Mutations in a minibinder against Death-on-curing protein

This site on Death-on-curing protein from Actinomycetota presents a binder with mixed chemistry: a cluster of aspartates, exposed leucines, valines and prolines, and scattered arginines. Covering the nonpolar groups is generally favorable, but stripping water from nearby charges is costly unless they find partners.

Target sequence: MTDQVDYLDLDDVLACARAALGRPPQVRDWGLIASALARPRASALGNEAYPDVVTKAAALLSSLITNRALVDGNKRTALVATRLFLGLNGVPVVASDDEKFDLVLDIAEGRLRSAAEVADRLRPLTRSARQRPVAVP

Starting 88-residue binder: MTIEEALEKALGMPGEEAISFLMEVMAELGIPTEPFVEKYKELRERRRNANPPKTPEEARRKAEYRERQFPLPPRQIVELVRELNGDQ

Folding the sequences together gives this model.
Amino acid sequence: MTDQVDYLDLDDVLACARAALGRPPQVRDWGLIASALARPRASALGNEAYPDVVTKAAALLSSLITNRALVDGNKRTALVATRLFLGLNGVPVVASDDEKFDLVLDIAEGRLRSAAEVADRLRPLTRSARQRPVAVP
Amino acid sequence: MTIEEALEKALGMPGEEAISFLMEVMAELGIPTEPFVEKYKELRERRRNANPPKTPEEARRKAEYRERQFPLPPRQIVELVRELNGDQ
């Protein structure tokens, strides 16, 4: 029996946005927030599109950045929300500010396009990956 | 950074930043995050479900509050970490 993933809901994302901005967020499109929150659960024919927690986090991160549901603060909100999601699911982010910033910028500027590409960048930034020997290509 | 230094710094952060920051520091120090995460989830659910509205005016206020909501104040987050690490 697979343990339940703790998914973020609308209230979680709004709280992350408030934390990122220091003020209540201005929402441009509530449906785009809902879309981003639904991505980690996406499935086709009964198979999850994002089967592991890090790939789910990558889908969340990229959707929050690229959907741009907020008037401002989308990148910072996405990072706060993704760090929260991973931490709640036992895979905390452990990374420098530069590593986090570069990942977010690479997504926002279209250099990383798929959840799989984002997950490959995100996985080394988690505690589990940092505790094992690293084979760098 | 020591856990006590991290707790002092977390008091100056918004709650969601404090949570993520403390989880990161605990992970770096080898302190298990699972008991902290489990307790945080309980408190988050308690706050979400507290005092369901009984009138239309209360329903509107609860909706307004949820739009502004924070999972926990930073002080409560810090106290939670201290309790779980056996401080006093």
């Amino acid at each position: 029996m697979t343990d339940q993933v703790d998914y973020l809901d609308l209230d979680d994302v709004l709280a992350c946005a408030r934390a990122a901005l220091g003020r209540p967020p201005q929402v441009r499109d509530w449906g785009l927030i809902a879309s981003a929150l639904a991505r980690p659960r996406a499935s086709a024919l009964g198979n999850e599109a994002y089967p592991d927690v890090v790939t789910k986090a990558a889908a969340l991160l990229s959707s929050l950045i690229t959907n741009r549901a907020l008037v401002d603060g989308n990148k910072r909100t996405a990072l706060v929300a993704t760090r929260l999601f991973l931490g709640l699911n036992g895979v905390p982010v452990v990374a420098s500010d530069d590593e986090k910033f570069d990942l977010v910028l690479d997504i926002a500027e279209g250099r990383l396009r798929s959840a799989a590409e984002v997950a490959d960048r995100l996985r080394p930034l988690t505690r589990s990956a940092r505790q094992r020997p690293v084979a760098v290509p | 950074m020591t856990i006590e230094e991290a707790l002092e710094k977390a008091l100056g952060m918004p709650g969601e930043e404090a949570i993520s920051f403390l989880m990161e520091v605990m992970a770096e120090l080898g302190i298990p995050t699972e008991p902290f995460v489990e307790k945080y989830k309980e408190l988050r659910e308690r706050r979400r479900n507290a005092n369901p509205p009984k009138t239309p005016e209360e329903a509107r206020r609860k909706a307004e509050y949820r739009e502004r909501q924070f999972p926990l104040p930073p002080r409560q987050i810090v106290e939670l970490v201290r309790e779980l690490n056996g401080d006093q």

All structures and outcomes described here are computed predictions, and none has been measured. Each design is built on and compared with the baseline, the best binder so far, which is initially the starting sequence.

Design 1. I31M changes a binder loop residue that grazes target Arg127, and Y40F changes a helix 3 tyrosine resting on target Leu88. The pair ranks worse. No reliable complex emerges, so contacts cannot show whether the lost hydroxyl or the more flexible methionine is responsible.

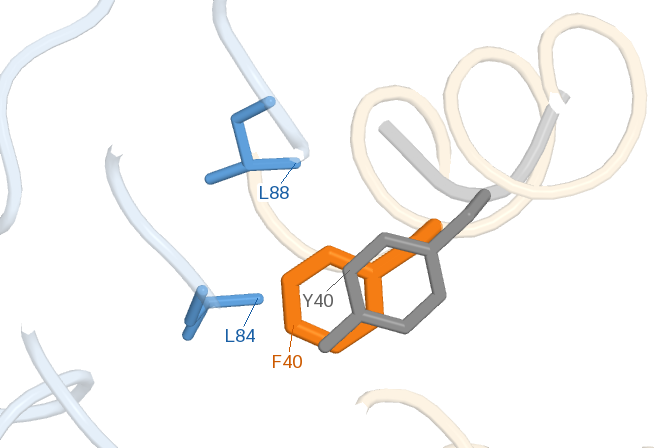
Binder mutation Y40F, with the old side chain gray, the new one orange, and target Leu84 and Leu88 blue. These views use one predicted model apiece and draw its polar contacts as dashes; only those that persist from model to model count as bonds in the text.

Design 2. S20E replaces a helix 2 serine lying against target Arg83, while R44H and R48H replace helix 3 arginines that form salt bridges with target Asp6 and Asp9, respectively, and share Asp12. The combination is expected to hurt greatly, and its placement is uncertain. Histidine, short and mostly neutral, is probably a poor partner for the aspartates, although the glutamate may contribute.

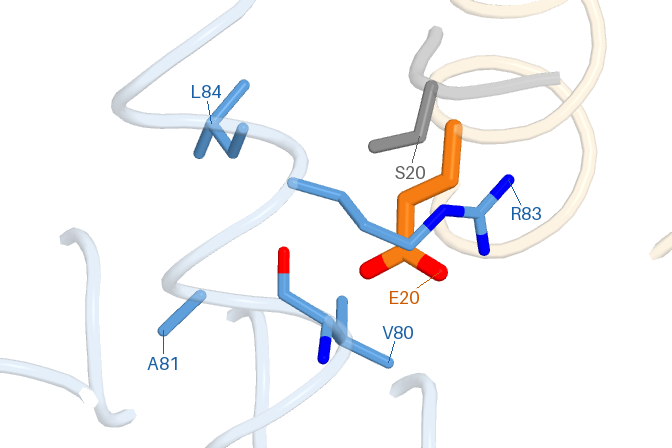
S20E overlaid on the baseline pose, with target Val80, Ala81, Arg83 and Leu84.

Design 3. P14W alters a binder loop proline touching target Ala19, and S20R alters the serine beside target Arg83. This design ranks far worse, with no dependable binding mode. Tryptophan may be too bulky, or the new arginine may repel the target's.

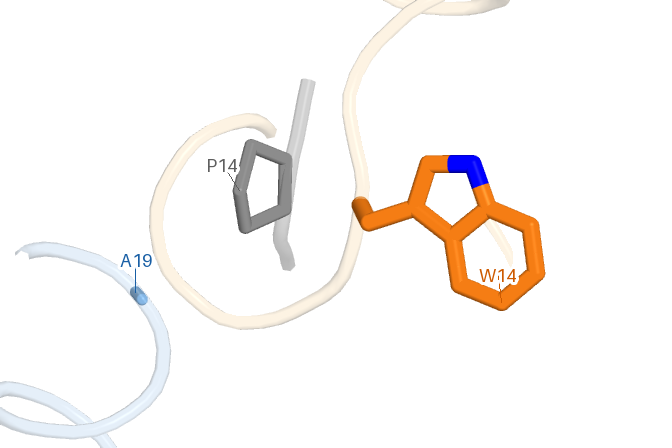
P14W overlaid on the baseline pose, with target Ala19.

Design 4. A27M enlarges a helix 2 alanine set against target Pro92 and Arg127, and Y40R replaces the ring on target Leu88. Together they are expected to hurt badly. The geometry is unresolved, but crowding by methionine and a charge beside leucine are both plausible costs.

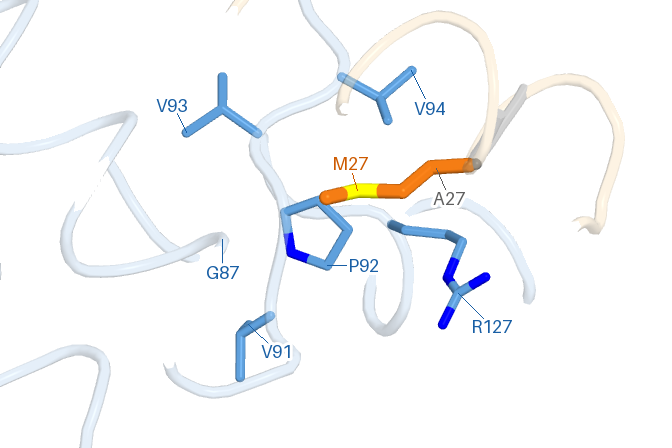
A27M overlaid on the baseline pose, near target Pro92, Val93, Val94 and Arg127.

Design 5. E17N and R48H change the binder's salt-bridge partners for target Arg76 and for Asp9 and Asp12, while V37T changes a helix 3 valine on target Leu88. The result ranks worse and cannot be placed reliably. Lost charge pairing or a hydroxyl in a nonpolar contact could account for this.

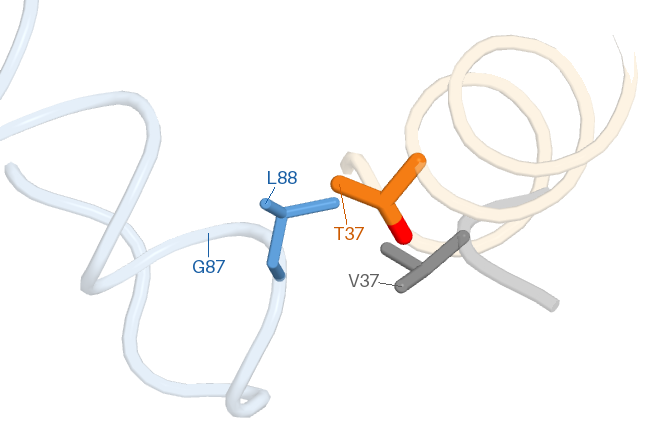
V37T beside target Gly87 and Leu88.

Design 6. E24D shortens a helix 2 glutamate that pairs with target Arg83 and Lys100, touches Val93 and Val94, and hydrogen bonds to the Ala95 backbone. K39R changes a helix 3 residue with no lasting contact. The mutations are expected to hurt. No trustworthy pose is available, but because both charges are conserved, shorter reach is a reasonable suspect.

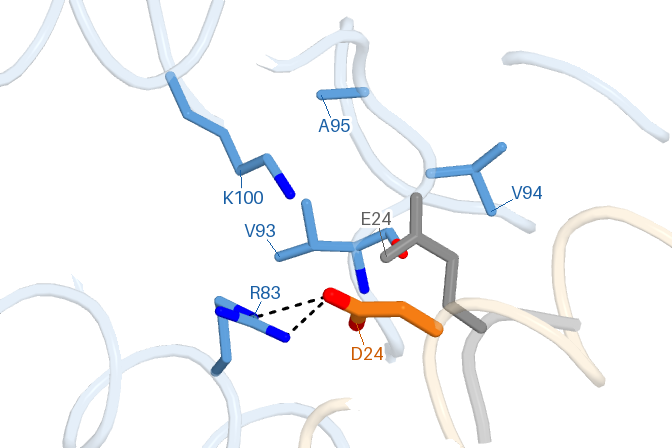
E24D with target Arg83, Val93, Val94, Ala95 and Lys100.

Design 7. E24F replaces the same glutamate, K41Q replaces a helix 3 lysine engaging target Asp6 and Leu88, and R48K replaces the arginine bridging target Asp9 and Asp12. The design ranks far worse, and its orientation is undetermined. Removing two charged partners while shortening a third may be too much at once.

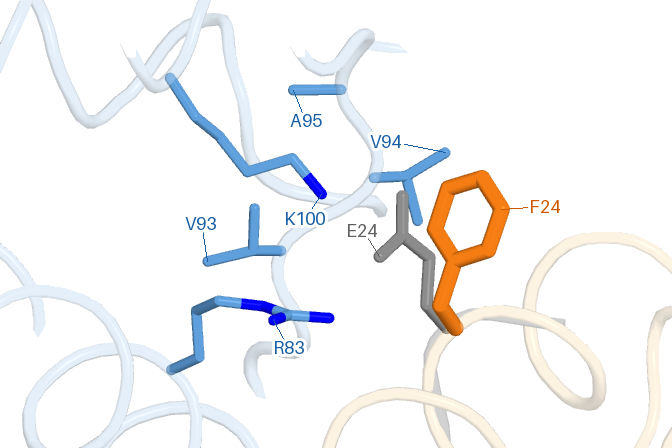
E24F overlaid on the baseline pose, near target Arg83, Val93 and Lys100.

Design 8. R48M removes that arginine's charge, while T33W in helix 3 and Q69H in helix 4 alter residues that only brush target Arg127 and Arg18, respectively. This set is expected to hurt. The complex is poorly defined, though methionine's inability to pair with aspartate offers one explanation.

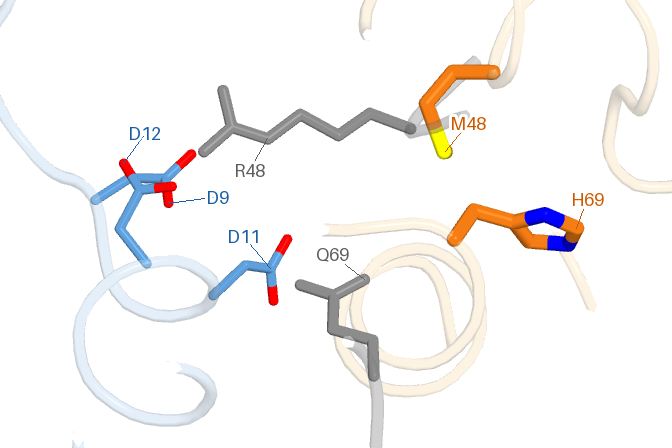
R48M and Q69H with target Asp9, Asp11 and Asp12.

Design 9. E16H changes a helix 2 glutamate lying on target Ala15 and Cys16, E17D shortens the partner of target Arg76, and I31M alters the loop near target Arg127. The three rank worse than the baseline. Without a credible pose, the cause remains open.

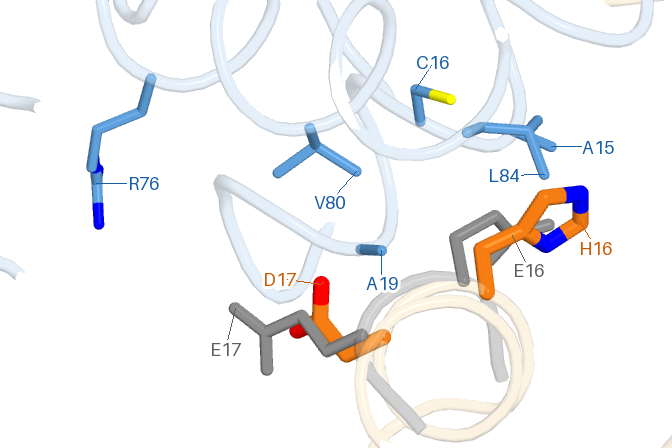
E16H and E17D near target Ala15, Cys16, Ala19 and Arg76.

Design 10. E24F, at the glutamate paired with target Arg83 and Lys100, is combined with E34W, at a helix 3 position skimming target Arg127. The pair ranks worse and yields no settled arrangement. Phenylalanine cannot form salt bridges, which may matter, but its effect is not separated from the tryptophan's.

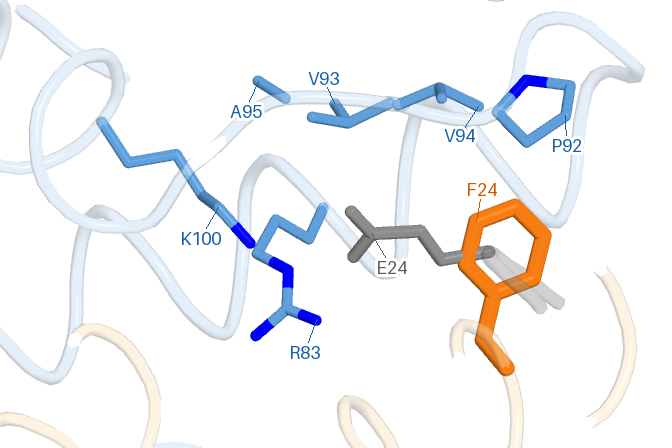
E24F overlaid on the baseline pose, near target Arg83, Pro92, Val94 and Lys100.

Design 11. S20V replaces the serine against target Arg83, and E67V replaces a helix 4 glutamate that scarcely reaches target Leu14. This design ranks far better and becomes the baseline. Binder Val20 contacts target Arg83 and Leu84, while binder Val67 nestles among target Leu14, Arg18 and Pro25, its backbone hydrogen bonding to Arg18. Binder Ala63 and Arg68 also meet target Leu10 and Pro24, respectively. Binder Glu24 settles against target Arg83 and gives up Val94, Ala95 and Lys100. Compact nonpolar side chains probably cover these patches better than polar ones, although neither valine is tested alone.

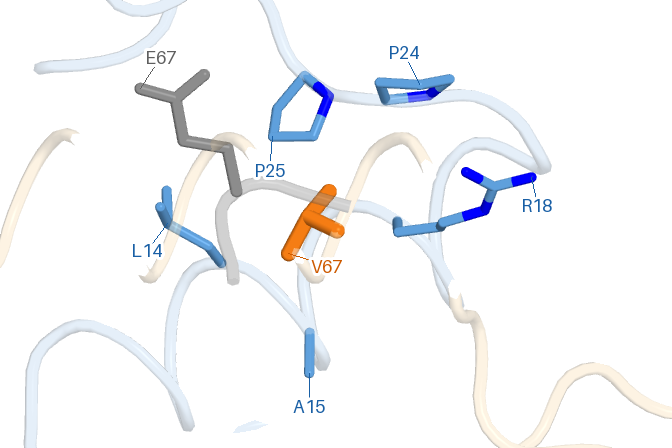
E67V with target Leu14, Ala15, Arg18, Pro24 and Pro25.

Design 12. I3L in helix 1 and L80W in helix 5 change binder residues that make no persistent target contact. They are expected to help, and both are carried forward. Neither new side chain engages the target, so contacts do not explain the gain.

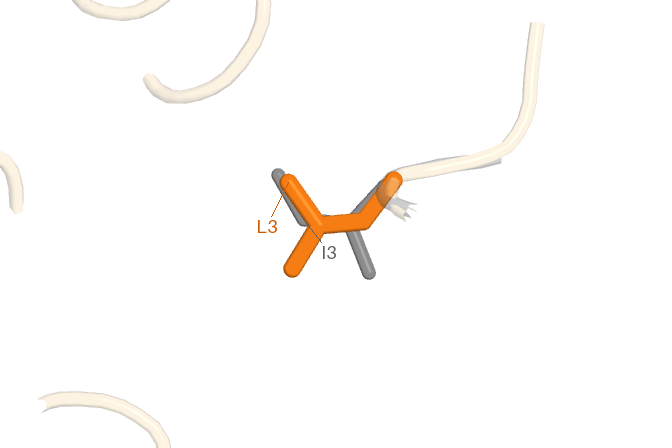
I3L, with no target residue near enough to draw.

Design 13. E16I replaces the glutamate on target Ala15 and Cys16, and P71L replaces a loop proline grazing target Arg18. The ranking is essentially unchanged, and the baseline stays. Binder Ile16 touches target Cys16, Ala19 and Leu84, whereas binder Leu71 finds no steady partner. Binder Tyr40 loses a contact with target Leu84, so gains and losses may cancel.

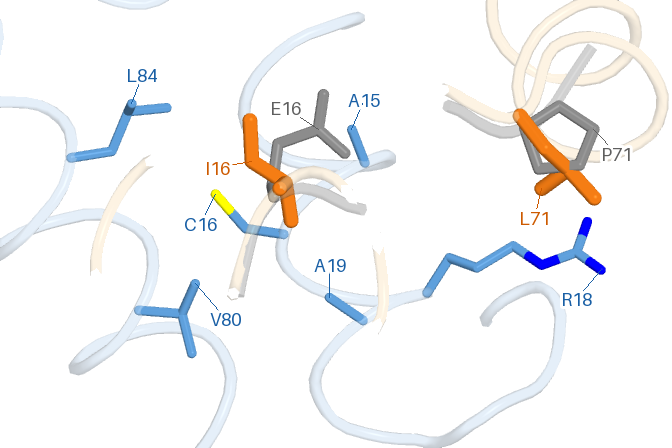
E16I and P71L near target Cys16, Arg18, Ala19 and Leu84.

Design 14. G30Y alters a loop glycine just reaching target Arg132. In helix 4, A59Y alters an alanine brushing target Leu10, and A63T one seated on target Leu10 and Asp11. The set is expected to hurt severely. Binder Tyr30 meets target Val94, and binder Tyr59 covers target Leu10, Leu14 and Trp30 and hydrogen bonds to Asp11. However, the binder shifts, its Thr63 is disengaged, and its Val20 leaves target Arg83. The added bulk may prevent the earlier fit.

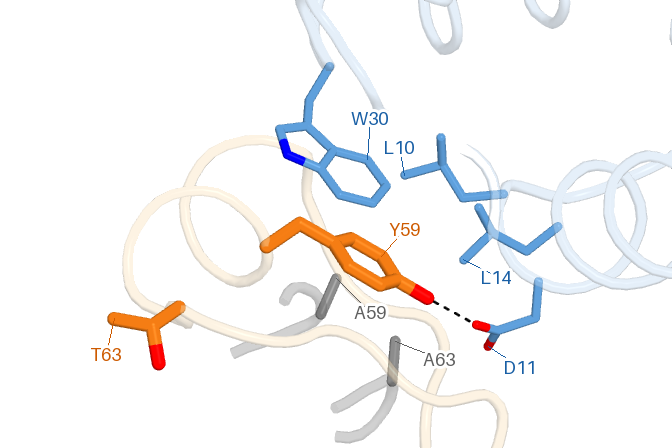
A59Y and A63T with target Leu10, Asp11, Leu14 and Trp30, the baseline overlaid on the new pose.

Design 15. E24V replaces the glutamate on target Arg83 and Val93, V37L enlarges the valine on target Leu88, and A63N replaces the alanine on target Leu10 and Asp11. The design ranks worse. In a displaced pose, binder Val24 meets target Val80, binder Leu37 covers target Gly87 and Leu88, and binder Asn63 makes only glancing contact. Binder Val20 leaves target Arg83 and Leu84, perhaps because of the missing salt bridge or crowding at binder position 63.

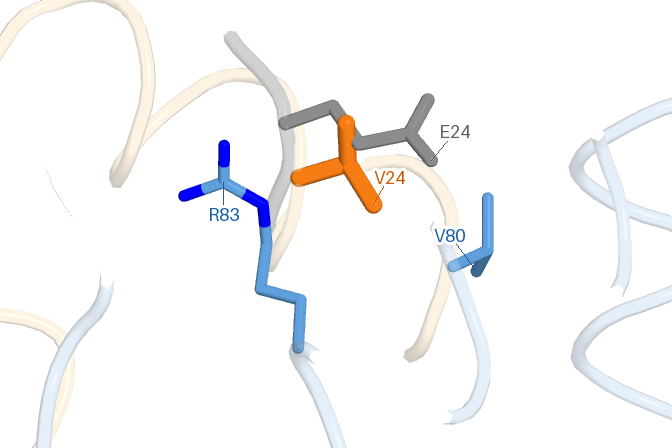
E24V with target Val80 and Arg83, the baseline overlaid on the new pose.

Design 16. E17M changes a glutamate that now only skims target Ala19, and A59L changes the alanine near target Leu10. The pair ranks about level with the baseline and is not retained. Both new side chains rest more fully on those target residues, suggesting that extra nonpolar contact here adds little.

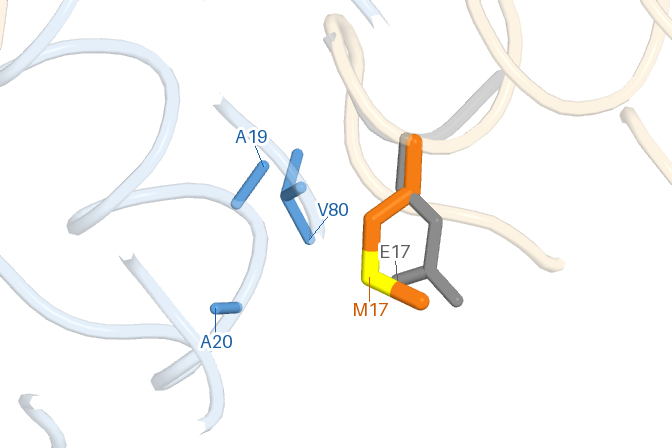
E17M with target Ala19, Ala20 and Val80.

Design 17. Along helix 2, E16Q changes the contact with target Ala15 and Cys16, E24K that with Arg83 and Val93, and A27D that with Pro92. The result ranks far worse. The binder moves, bringing its Gln16 to hydrogen bond with target Asp11 and Asp12, its Lys24 onto target Val80, and its Asp27 into a salt bridge with target Arg83. Relocating the negative charge may drag the helix out of register, since binder Val20 loses target Arg83 and Leu84.

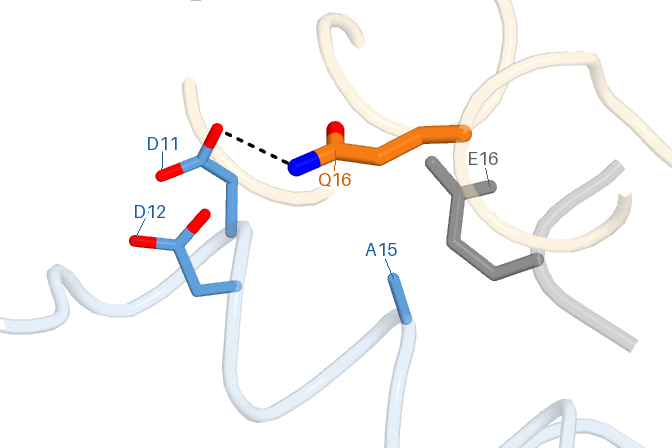
E16Q with target Asp11, Asp12 and Ala15, the baseline overlaid on the new pose.

Design 18. I19V and M23Q alter helix 2 residues that respectively graze target Leu84 and rest on Gly87. K41Q replaces the lysine that pairs with target Asp6 and contacts both the side chain and backbone of Leu88. These mutations are expected to help and enter the baseline. Binder Val19 and Gln23 keep similar contacts, and binder Gln41 hydrogen bonds to target Asp6 while still touching Leu88. Binder Arg47 gains salt bridges to target Asp11 and Asp12, which may outweigh the lost lysine pairing and the lost backbone hydrogen bond of binder Val67.

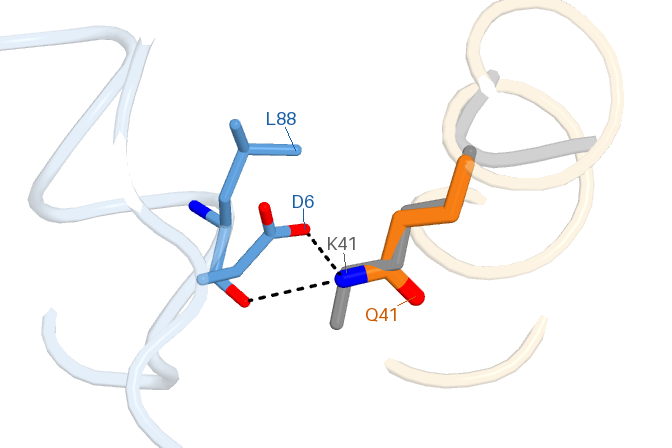
K41Q with target Asp6 and Leu88.

Design 19. R44K replaces an arginine that bridges target Asp6 and Asp12 and hydrogen bonds to the Tyr7 backbone, while R68E reverses a helix 4 charge beside target Pro24. The pair ranks far worse. Neither new residue holds a contact, the pose moves, and binder Arg47 loses target Asp11 and Asp12. Lysine probably cannot span several acceptors as arginine does, though the charge reversal may share responsibility.

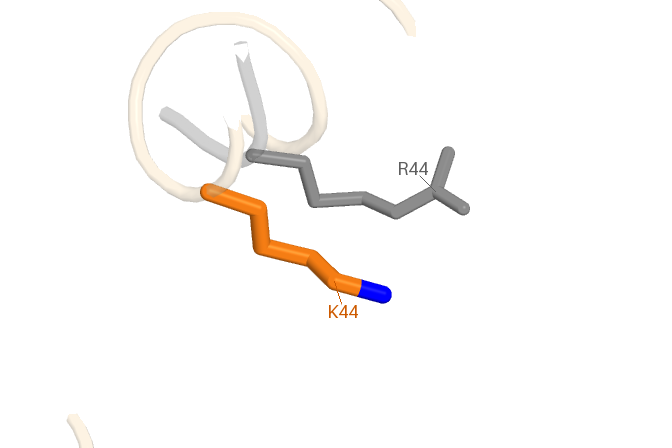
R44K, with the baseline overlaid on the new pose and no target residue near enough to draw.

Design 18 is the best overall and ranks far better than the start, with a confidently predicted interface. It carries I3L, I19V, S20V, M23Q, K41Q, E67V and L80W.

Final sequence: MTLEEALEKALGMPGEEAVVFLQEVMAELGIPTEPFVEKYQELRERRRNANPPKTPEEARRKAEYRVRQFPLPPRQIVEWVRELNGDQ

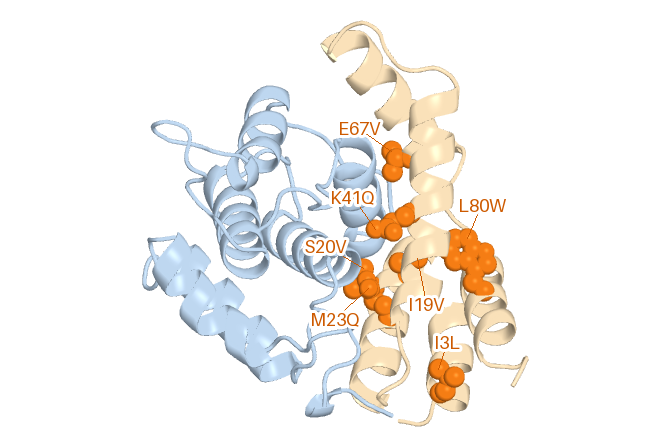
The final complex, with the target pale blue, the binder pale orange and side chains differing from the start as orange spheres.

The predictions favor compact nonpolar side chains at binder position 20, against target Arg83 and Leu84, and at position 67, against target Leu14, Arg18 and Pro25. They also favor keeping arginines at binder positions 44, 47, 48 and 66, opposite target Asp6, Asp9, Asp11 and Asp12, and a glutamate at binder position 24 for target Arg83. Binder Val37 and Tyr40 cover target Leu88 and Leu84, neutral glutamine suffices at binder position 41, and alanines suit the close approaches at 27 and 63.

The predictions disfavor designs that replace binder Arg44, Arg48 or Glu24, put a charge at position 20, or enlarge those alanines. Added nonpolar contact at binder positions 16 and 17 brings no evident benefit, and new contacts count for little when the binder is displaced to make them. Because every design combines mutations, these preferences remain inferences about individual positions.